# Tuning a minibinder against salmon TNFAIP8-like protein 2

The target was tumor necrosis factor alpha-induced protein 8-like protein 2 from Salmo salar.

Target sequence: MESFSSKDMAMKAQKKILSHMASKSMVQMLIDDTSSEILDELYRISKEHSGNRTEAQKVVKDLVKVVVKVGVLFRHNRFSKEELSLAQDFKKKLHQGVMTAISFQEVEFTFDKAVMTELLTDCRDILLKLVEKHLTLKSFGRIRHVFNHYSDPDLLTNLYTPGGPLWPNLTKICNGLNKLVEEGKL

Starting binder: MSEEVRNAKILGVYIMRKLKRKRKKLKPGSKKYIEIEEAIELLKKYFNQKDSEKIIETIEKNRYLI

Backbone model:
Amino acid sequence: MESFSSKDMAMKAQKKILSHMASKSMVQMLIDDTSSEILDELYRISKEHSGNRTEAQKVVKDLVKVVVKVGVLFRHNRFSKEELSLAQDFKKKLHQGVMTAISFQEVEFTFDKAVMTELLTDCRDILLKLVEKHLTLKSFGRIRHVFNHYSDPDLLTNLYTPGGPLWPNLTKICNGLNKLVEEGKL
Amino acid sequence: MSEEVRNAKILGVYIMRKLKRKRKKLKPGSKKYIEIEEAIELLKKYFNQKDSEKIIETIEKNRYLI
């Protein structure tokens, strides 16, 4: 199949994860329509960067699984008091990373790949610490795979090149991210 | 890059984004429009010079424009 549907994949992944985590009371999709659109653009970016459809599907599938698993942990209050402090640190760093990504796209001369790489790497490290007692080695691998892929300086440079082939994808991602920020979801 | 320079750059780009969005809502040539253009030009200058102290100073002097 030539087209990739992040929404279909997210729905299947959420159902499978909920059955294993015994979360039958969760009835609402953890990944909304705006997030599904961002994931579609992230897939397109990864496909263009790697030249490999299978690799692009894998990194986006890993991202979806991470988002769903972390969402389940939050909604079922699985975090200790100490871990909730890490969760706050993660949310603050993620918000910082999101706002910086959006701002670099809107103020083109400001883009700094080292700043983006550092912010994404910080998010990765805090998230790994947050989930270390709740998820598996396989999930830690998914987290590292996602963050390492999207923090690649060459990928970021190509993405933030105005007039480049990925600029329209970046624009759609930043519009979606800004919408999530305005809705209070990021 | 030092943490201070990184943080100044991050805050600087946030403020420049807010200023650009505010400017879009203003009549070209109005007082506030011109003040915003001057603020963005100064921030761009100090951003290119990597002058974190001037970036922060310029942000604080122009925060009223947001």
């Amino acid at each position: 199949m030539e087209s990739f549907s992040s929404k279909d994949m997210a729905m299947k992944a959420q159902k499978k994860i909920l059955s294993h985590m015994a979360s039958k009371s969760m009835v609402q999709m953890l990944i909304d329509d705006t997030s599904s659109e961002i994931l579609d653009e992230l897939y397109r970016i990864s496909k263009e960067h790697s030249g490999n459809r299978t690799e692009a599907q894998k990194v986006v599938k890993d991202l979806v699984k991470v988002v769903v698993k972390v969402g389940v942990l939050f909604r079922h209050n699985r975090f200790s008091k100490e871990e909730l402090s890490l969760a706050q640190d993660f949310k603050k760093k993620l918000h910082q990373g999101v706002m910086t990504a959006i701002s670099f796209q809107e103020v083109e001369f400001t883009f700094d790949k080292a700043v983006m790489t550092e912010l994404l790497t910080d998010c990765r490290d805090i998230l790994l610490k947050l989930v270390e007692k709740h998820l598996t080695l396989k999930s830690f691998g998914r987290i590292r795979h996602v963050f390492n892929h999207y923090s690649d300086p060459d990928l970021l440079t190509n993405l933030y090149t105005p007039g480049g082939p990925l600029w329209p994808n970046l624009t759609k991602i930043c519009n979606g991210l800004n919408k999530l920020v305005e809705e209070g979801k990021l | 890059m030092s943490e201070e320079v990184r943080n100044a750059k991050i805050l600087g780009v946030y403020i420049m984004r807010k200023l650009k969005r505010k400017r879009k809502k203003l009549k070209p040539g109005s007082k506030k429009y011109i003040e915003i253009e001057e603020a963005i030009e100064l921030l761009k200058k100090y951003f290119n010079q990597k002058d974190s102290e001037k970036i922060i100073e310029t942000i604080e002097k122009n925060r009223y424009l947001i």

All structures and binding outcomes here are computed predictions, with no affinity measurements behind them.

## Round 1: V13→H

The binder mutation V13→H greatly reduced predicted binding. Valine, on the first helix, had nestled against the target's S103, F104, V107 and T110, whereas the histidine variant could not be placed reliably. A larger, more polar side chain probably suited this spot poorly.

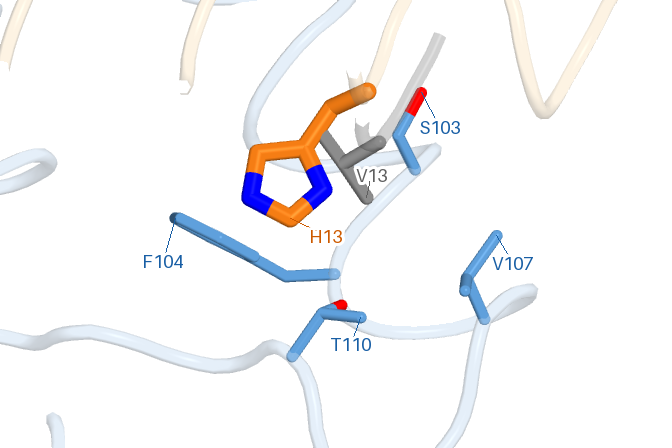
V13→H beside target S103, F104, V107 and T110, with the old side chain gray, the new one orange and target residues blue. Each close-up shows one of several predicted models, with close polar atoms joined by dashes; the discussion ignores those that don't recur across predictions.

## Round 2: R6→T

R6→T ranked lower than the starting design. The first-helix arginine had rested against target E118 and formed salt bridges with E118 and D122. Threonine only grazed target V115 and E118, suggesting that it was too short for the position.

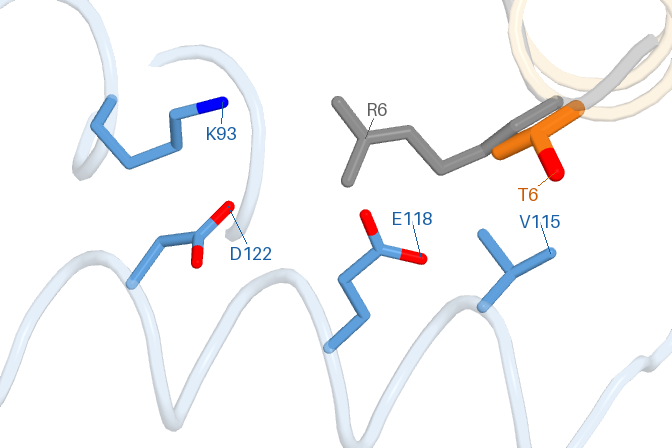
R6→T near target K93, V115, E118 and D122.

## Round 3: F47→L

F47→L slightly improved predicted binding and entered the working design. The phenylalanine, on the second helix, had touched target T110, while leucine made no lasting contact. Binder Y14 also lost its hydrogen bonds to the target's Q96 backbone and T100, along with its packing against T100. These losses do not explain the gain.

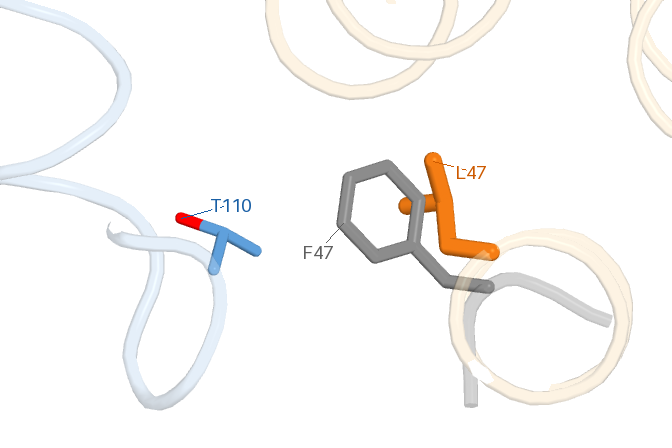
F47→L beside target T110.

## Round 4: R17→Y

With R17→Y, the binder ranked far lower. Tyrosine preserved this first-helix position's packing against target I102, S103 and E106 and its hydrogen bond to N178. However, both position 17 and binder R21 lost their salt bridges to E106. Removing the positive charge may have been costly, even though binder K24 began pairing with E106.

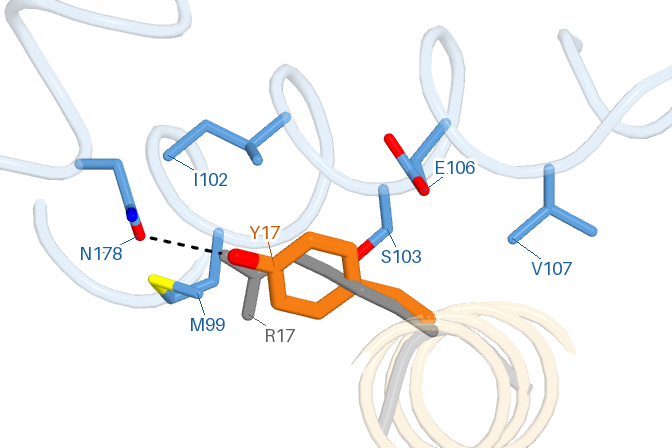
R17→Y among target I102, S103, E106 and N178.

## Round 5: V13→H + R17→L

Predicted binding was reduced by V13→H + R17→L. This time histidine found a place, hydrogen-bonding to target S103. Leucine lay against target M99, I102 and S103 but gave up arginine's salt bridge to E106 and hydrogen bond to N178. Either mutation could have contributed, and the contacts leave unclear why the drop was milder than in round 1.

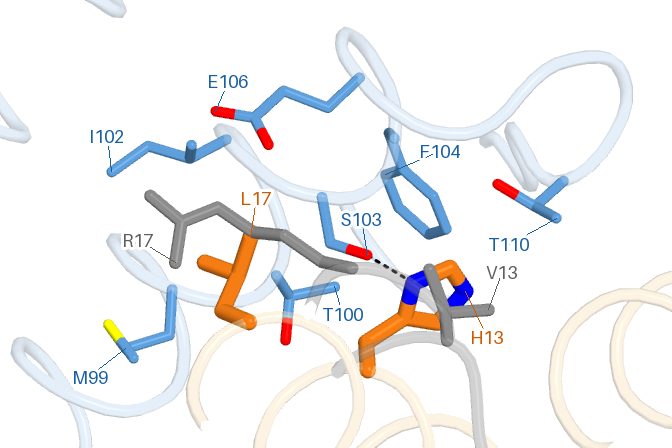
V13→H + R17→L with target M99, I102, S103, F104 and E106.

## Round 6: Y14→N + K44→F

Y14→N + K44→F improved predicted binding, and both mutations joined L47 in the working design. On the first helix, asparagine kept tyrosine's contact with target M99 and added hydrogen bonds to T100 and S103. On the second, phenylalanine replaced a lysine that no longer touched the target consistently, and settled against target loop residues E108, F109 and T110. A better fit at 14, added nonpolar packing at 44, or both could account for the gain.

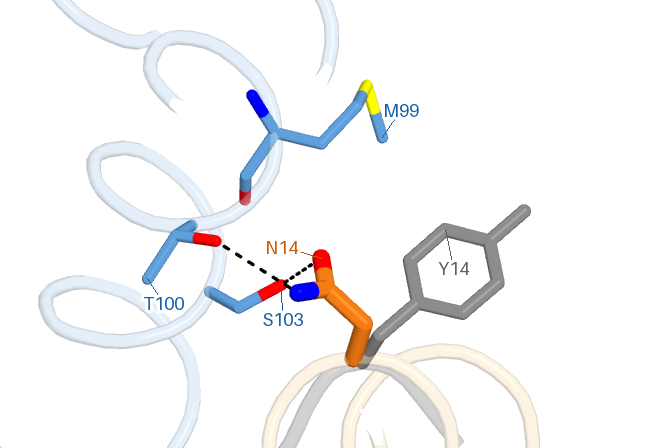
Y14→N beside target M99, T100 and S103.

## Round 7: R21→K

R21→K left predicted binding essentially unchanged and was not kept. The first-helix salt bridge from R21 to target E106 disappeared, while binder K20 gained one with target E108, possibly compensating.

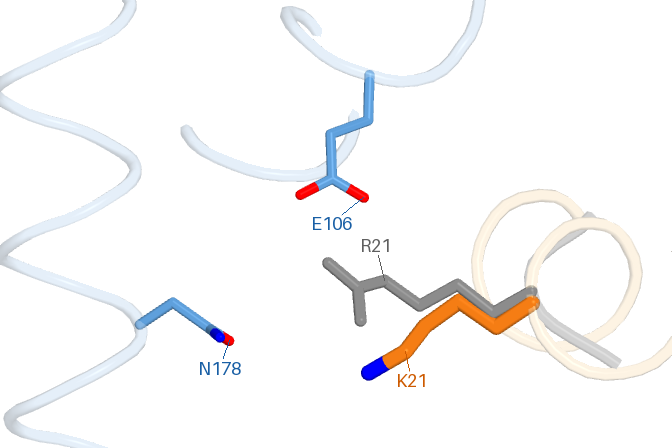
R21→K near target E106 and N178.

## Round 8: K18→I

K18→I ranked level with the working design, which stayed in place. Neither side chain at this first-helix position engaged the target consistently, which probably explains why removing the charge mattered little.

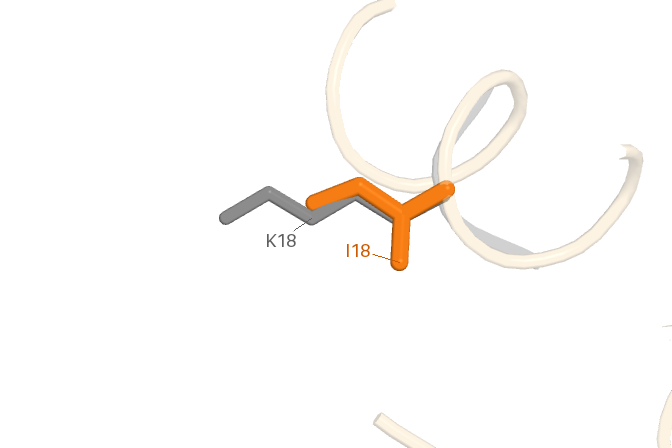
K18→I, with no target residue close enough to show.

## Round 9: N14→Q + R21→Y

The pair N14→Q + R21→Y made no appreciable difference to the ranking and was set aside. Glutamine retained the contact with target M99 and the hydrogen bond to T100, but lost the bond to S103. Tyrosine replaced the salt bridge to target E106 with a hydrogen bond, again suggesting that this bridge was dispensable.

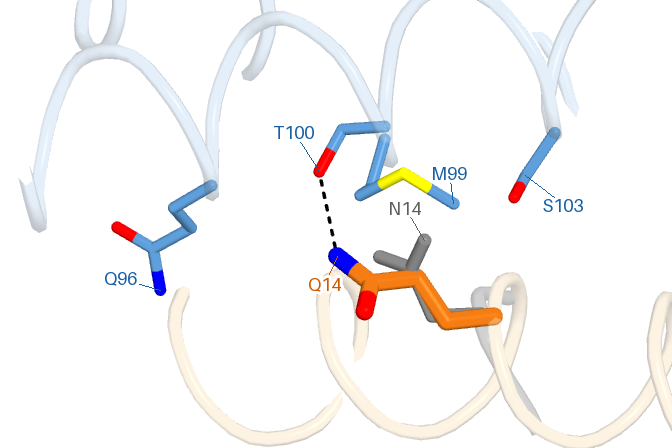
N14→Q with target Q96, M99, T100 and S103.

## Round 10: V13→T

V13→T reduced predicted binding. Threonine, close to valine in shape, kept its neighbors on the target, also touched V107 and hydrogen-bonded to T110. Meanwhile, binder M16 and F44 lost contact with T110. Burying a hydroxyl group means stripping away its water, a cost the new bond may not have repaid.

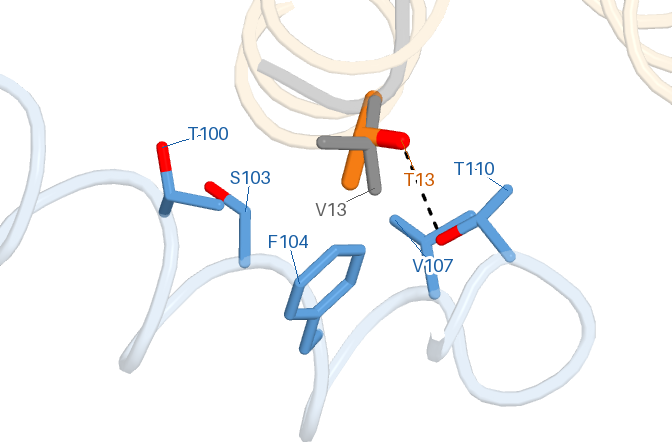
V13→T among target S103, F104, V107 and T110.

## Round 11: N14→I

Predicted binding was about the same with N14→I, so asparagine stayed. Isoleucine still leaned on target M99 but could not hydrogen-bond to T100 or S103. Those bonds therefore appeared to be optional.

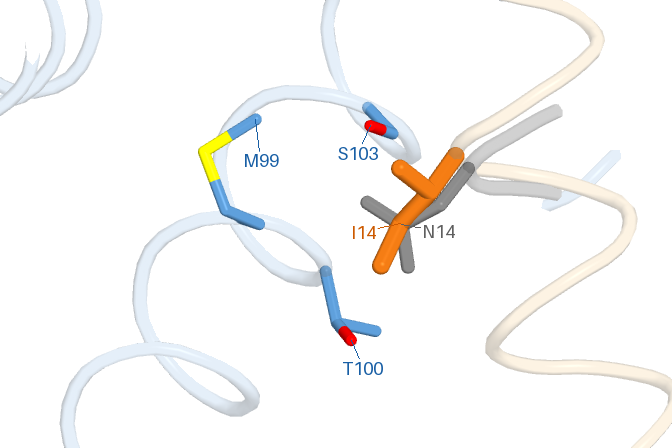
N14→I beside target M99, T100 and S103.

## Round 12: R23→K

R23→K scarcely moved the ranking and was not adopted. The swap preserved a positive charge on the first helix, where neither residue made a sustained contact with the target.

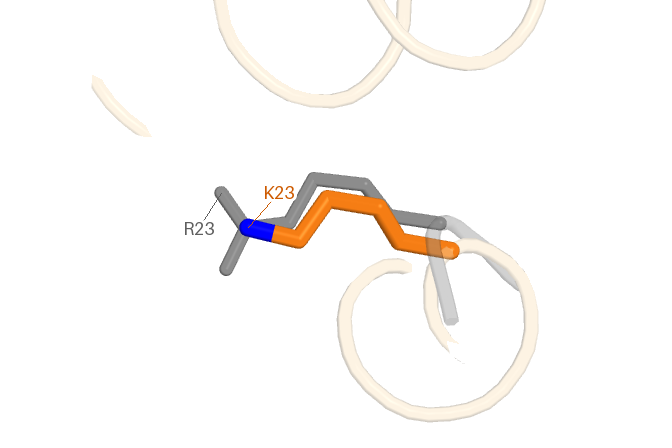
R23→K, with no target residue in range.

## Round 13: E53→K

The charge reversal E53→K left predicted binding much as it was and was not carried forward. Both residues sat off the interface on the third helix. Elsewhere, binder K9 gained contact with target V115 and binder F44 lost target T110, with no evident net effect.

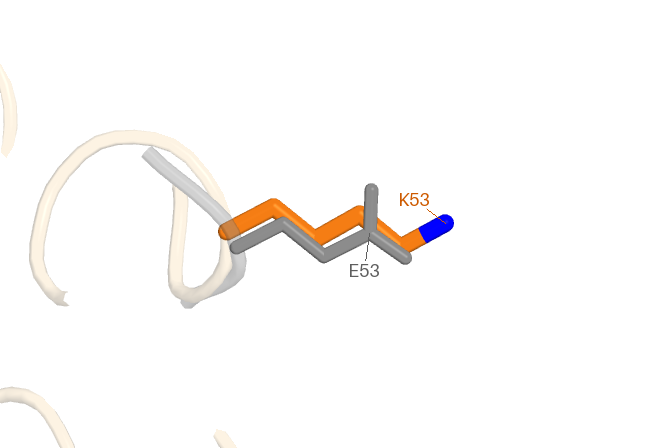
E53→K, with no target residue near enough to draw.

## Round 14: N14→Y

The reversion N14→Y ranked lower. Tyrosine touched target M99 but lacked the hydrogen bonds to T100 and S103. Because binder F44 remained, this supported a contribution from asparagine in round 6. Isoleucine had lost the same bonds without penalty, so the ring's bulk was the likelier problem.

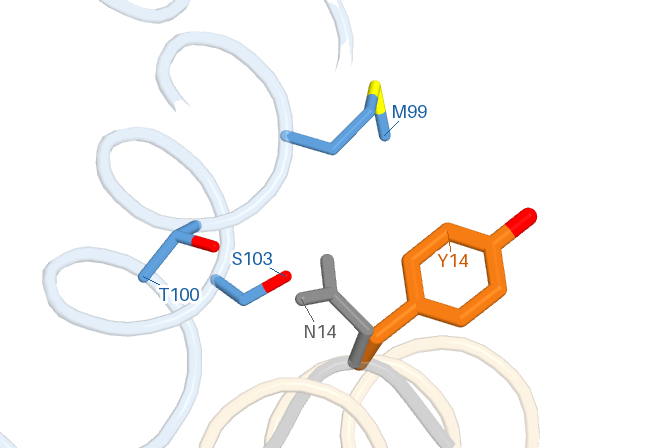
N14→Y beside target M99, T100 and S103.

## Round 15: I10→H

I10→H sharply reduced predicted binding. From the first helix, isoleucine had fitted against target Q96, V115 and L119. Histidine abandoned these for T100, and binder M1 lost V115 as well. A polar ring was probably a poor match for this largely hydrophobic patch.

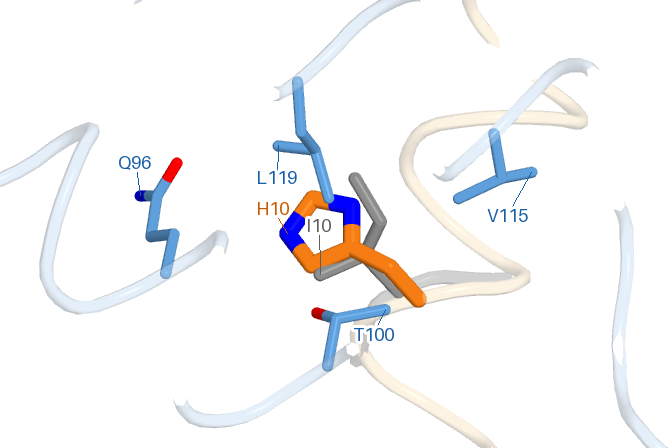
I10→H among target Q96, T100, V115 and L119.

## Round 16: L47→F

L47→F ranked slightly higher, returning phenylalanine to the working design. The ring regained target T110, which leucine had not held. Binder V13 also picked up target V107, while binder M16 lost T110. The opposite swap had helped slightly in round 3, so the preference may depend on N14 and F44, or be too small to interpret.

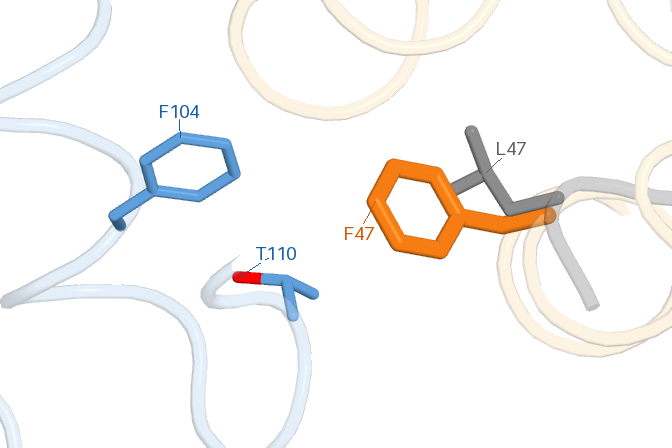
L47→F near target F104 and T110.

## Round 17: R6→Y

After R6→Y, predicted binding was effectively unchanged, and arginine was retained. By now R6 lay against target V115 and E118 without its earlier salt bridges. Tyrosine covered the same residues plus L119 and hydrogen-bonded to target K93 and D122. Taken with the threonine result, this suggested that reach mattered more than charge.

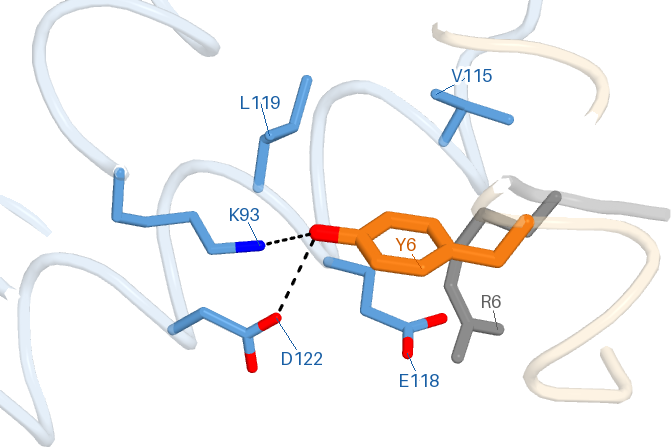
R6→Y with target K93, V115, E118, L119 and D122.

## Round 18: V13→L + M16→Y

V13→L + M16→Y ranked far below the working design. Valine had contacted target S103, F104, V107 and T110, and methionine, a helical turn away, had touched V107. The variant gave no dependable bound structure. Crowding by larger side chains is plausible, but neither mutation was tested alone.

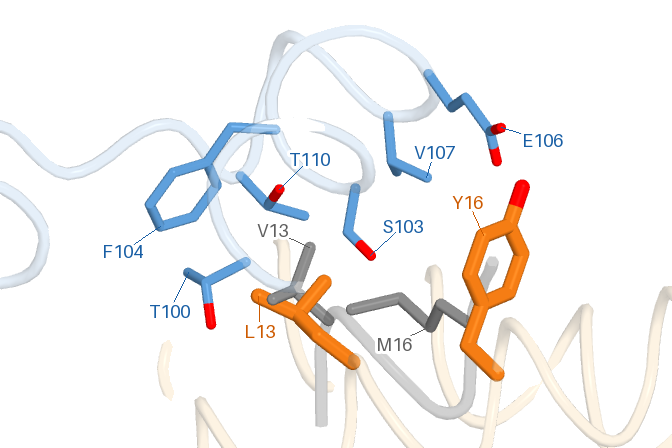
V13→L + M16→Y with target S103, F104, V107 and T110.

## The final design and what the target wants

The best design came from round 16. It differed from the start only by Y14→N + K44→F, and ranked far higher.

Final binder: MSEEVRNAKILGVNIMRKLKRKRKKLKPGSKKYIEIEEAIELLFKYFNQKDSEKIIETIEKNRYLI

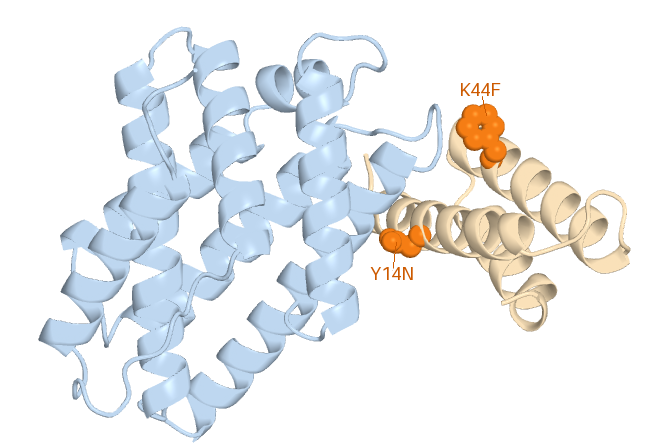
The final complex, with the target pale blue, the binder pale orange and its changed side chains, N14 and F44, as orange spheres.

The predictions favor an interface carried by binder positions 10, 13 and 17 on the first helix. Isoleucine at 10 suits the target's V115 and L119, and small, nonpolar valine at 13 fits beside target F104 and T110. Arginine at 17 combines packing with a salt bridge to target E106.

Around that core, they favor a long side chain at binder position 6, such as arginine or tyrosine, and a nonaromatic one at 14, such as asparagine, glutamine or isoleucine. The top design also placed phenylalanines at 44 and 47 against the target loop around T110, although the benefit of F44 alone was not established and the preference at 47 was slight and inconsistent. Positions 18, 21, 23 and 53 tolerated the substitutions tried.

The predictions argue against histidine at 10, polar residues at 13, enlarging 13 and 16 together, threonine at 6, tyrosine at 14 and losing the arginine at 17. New hydrogen bonds alone were a poor guide to better predicted binding.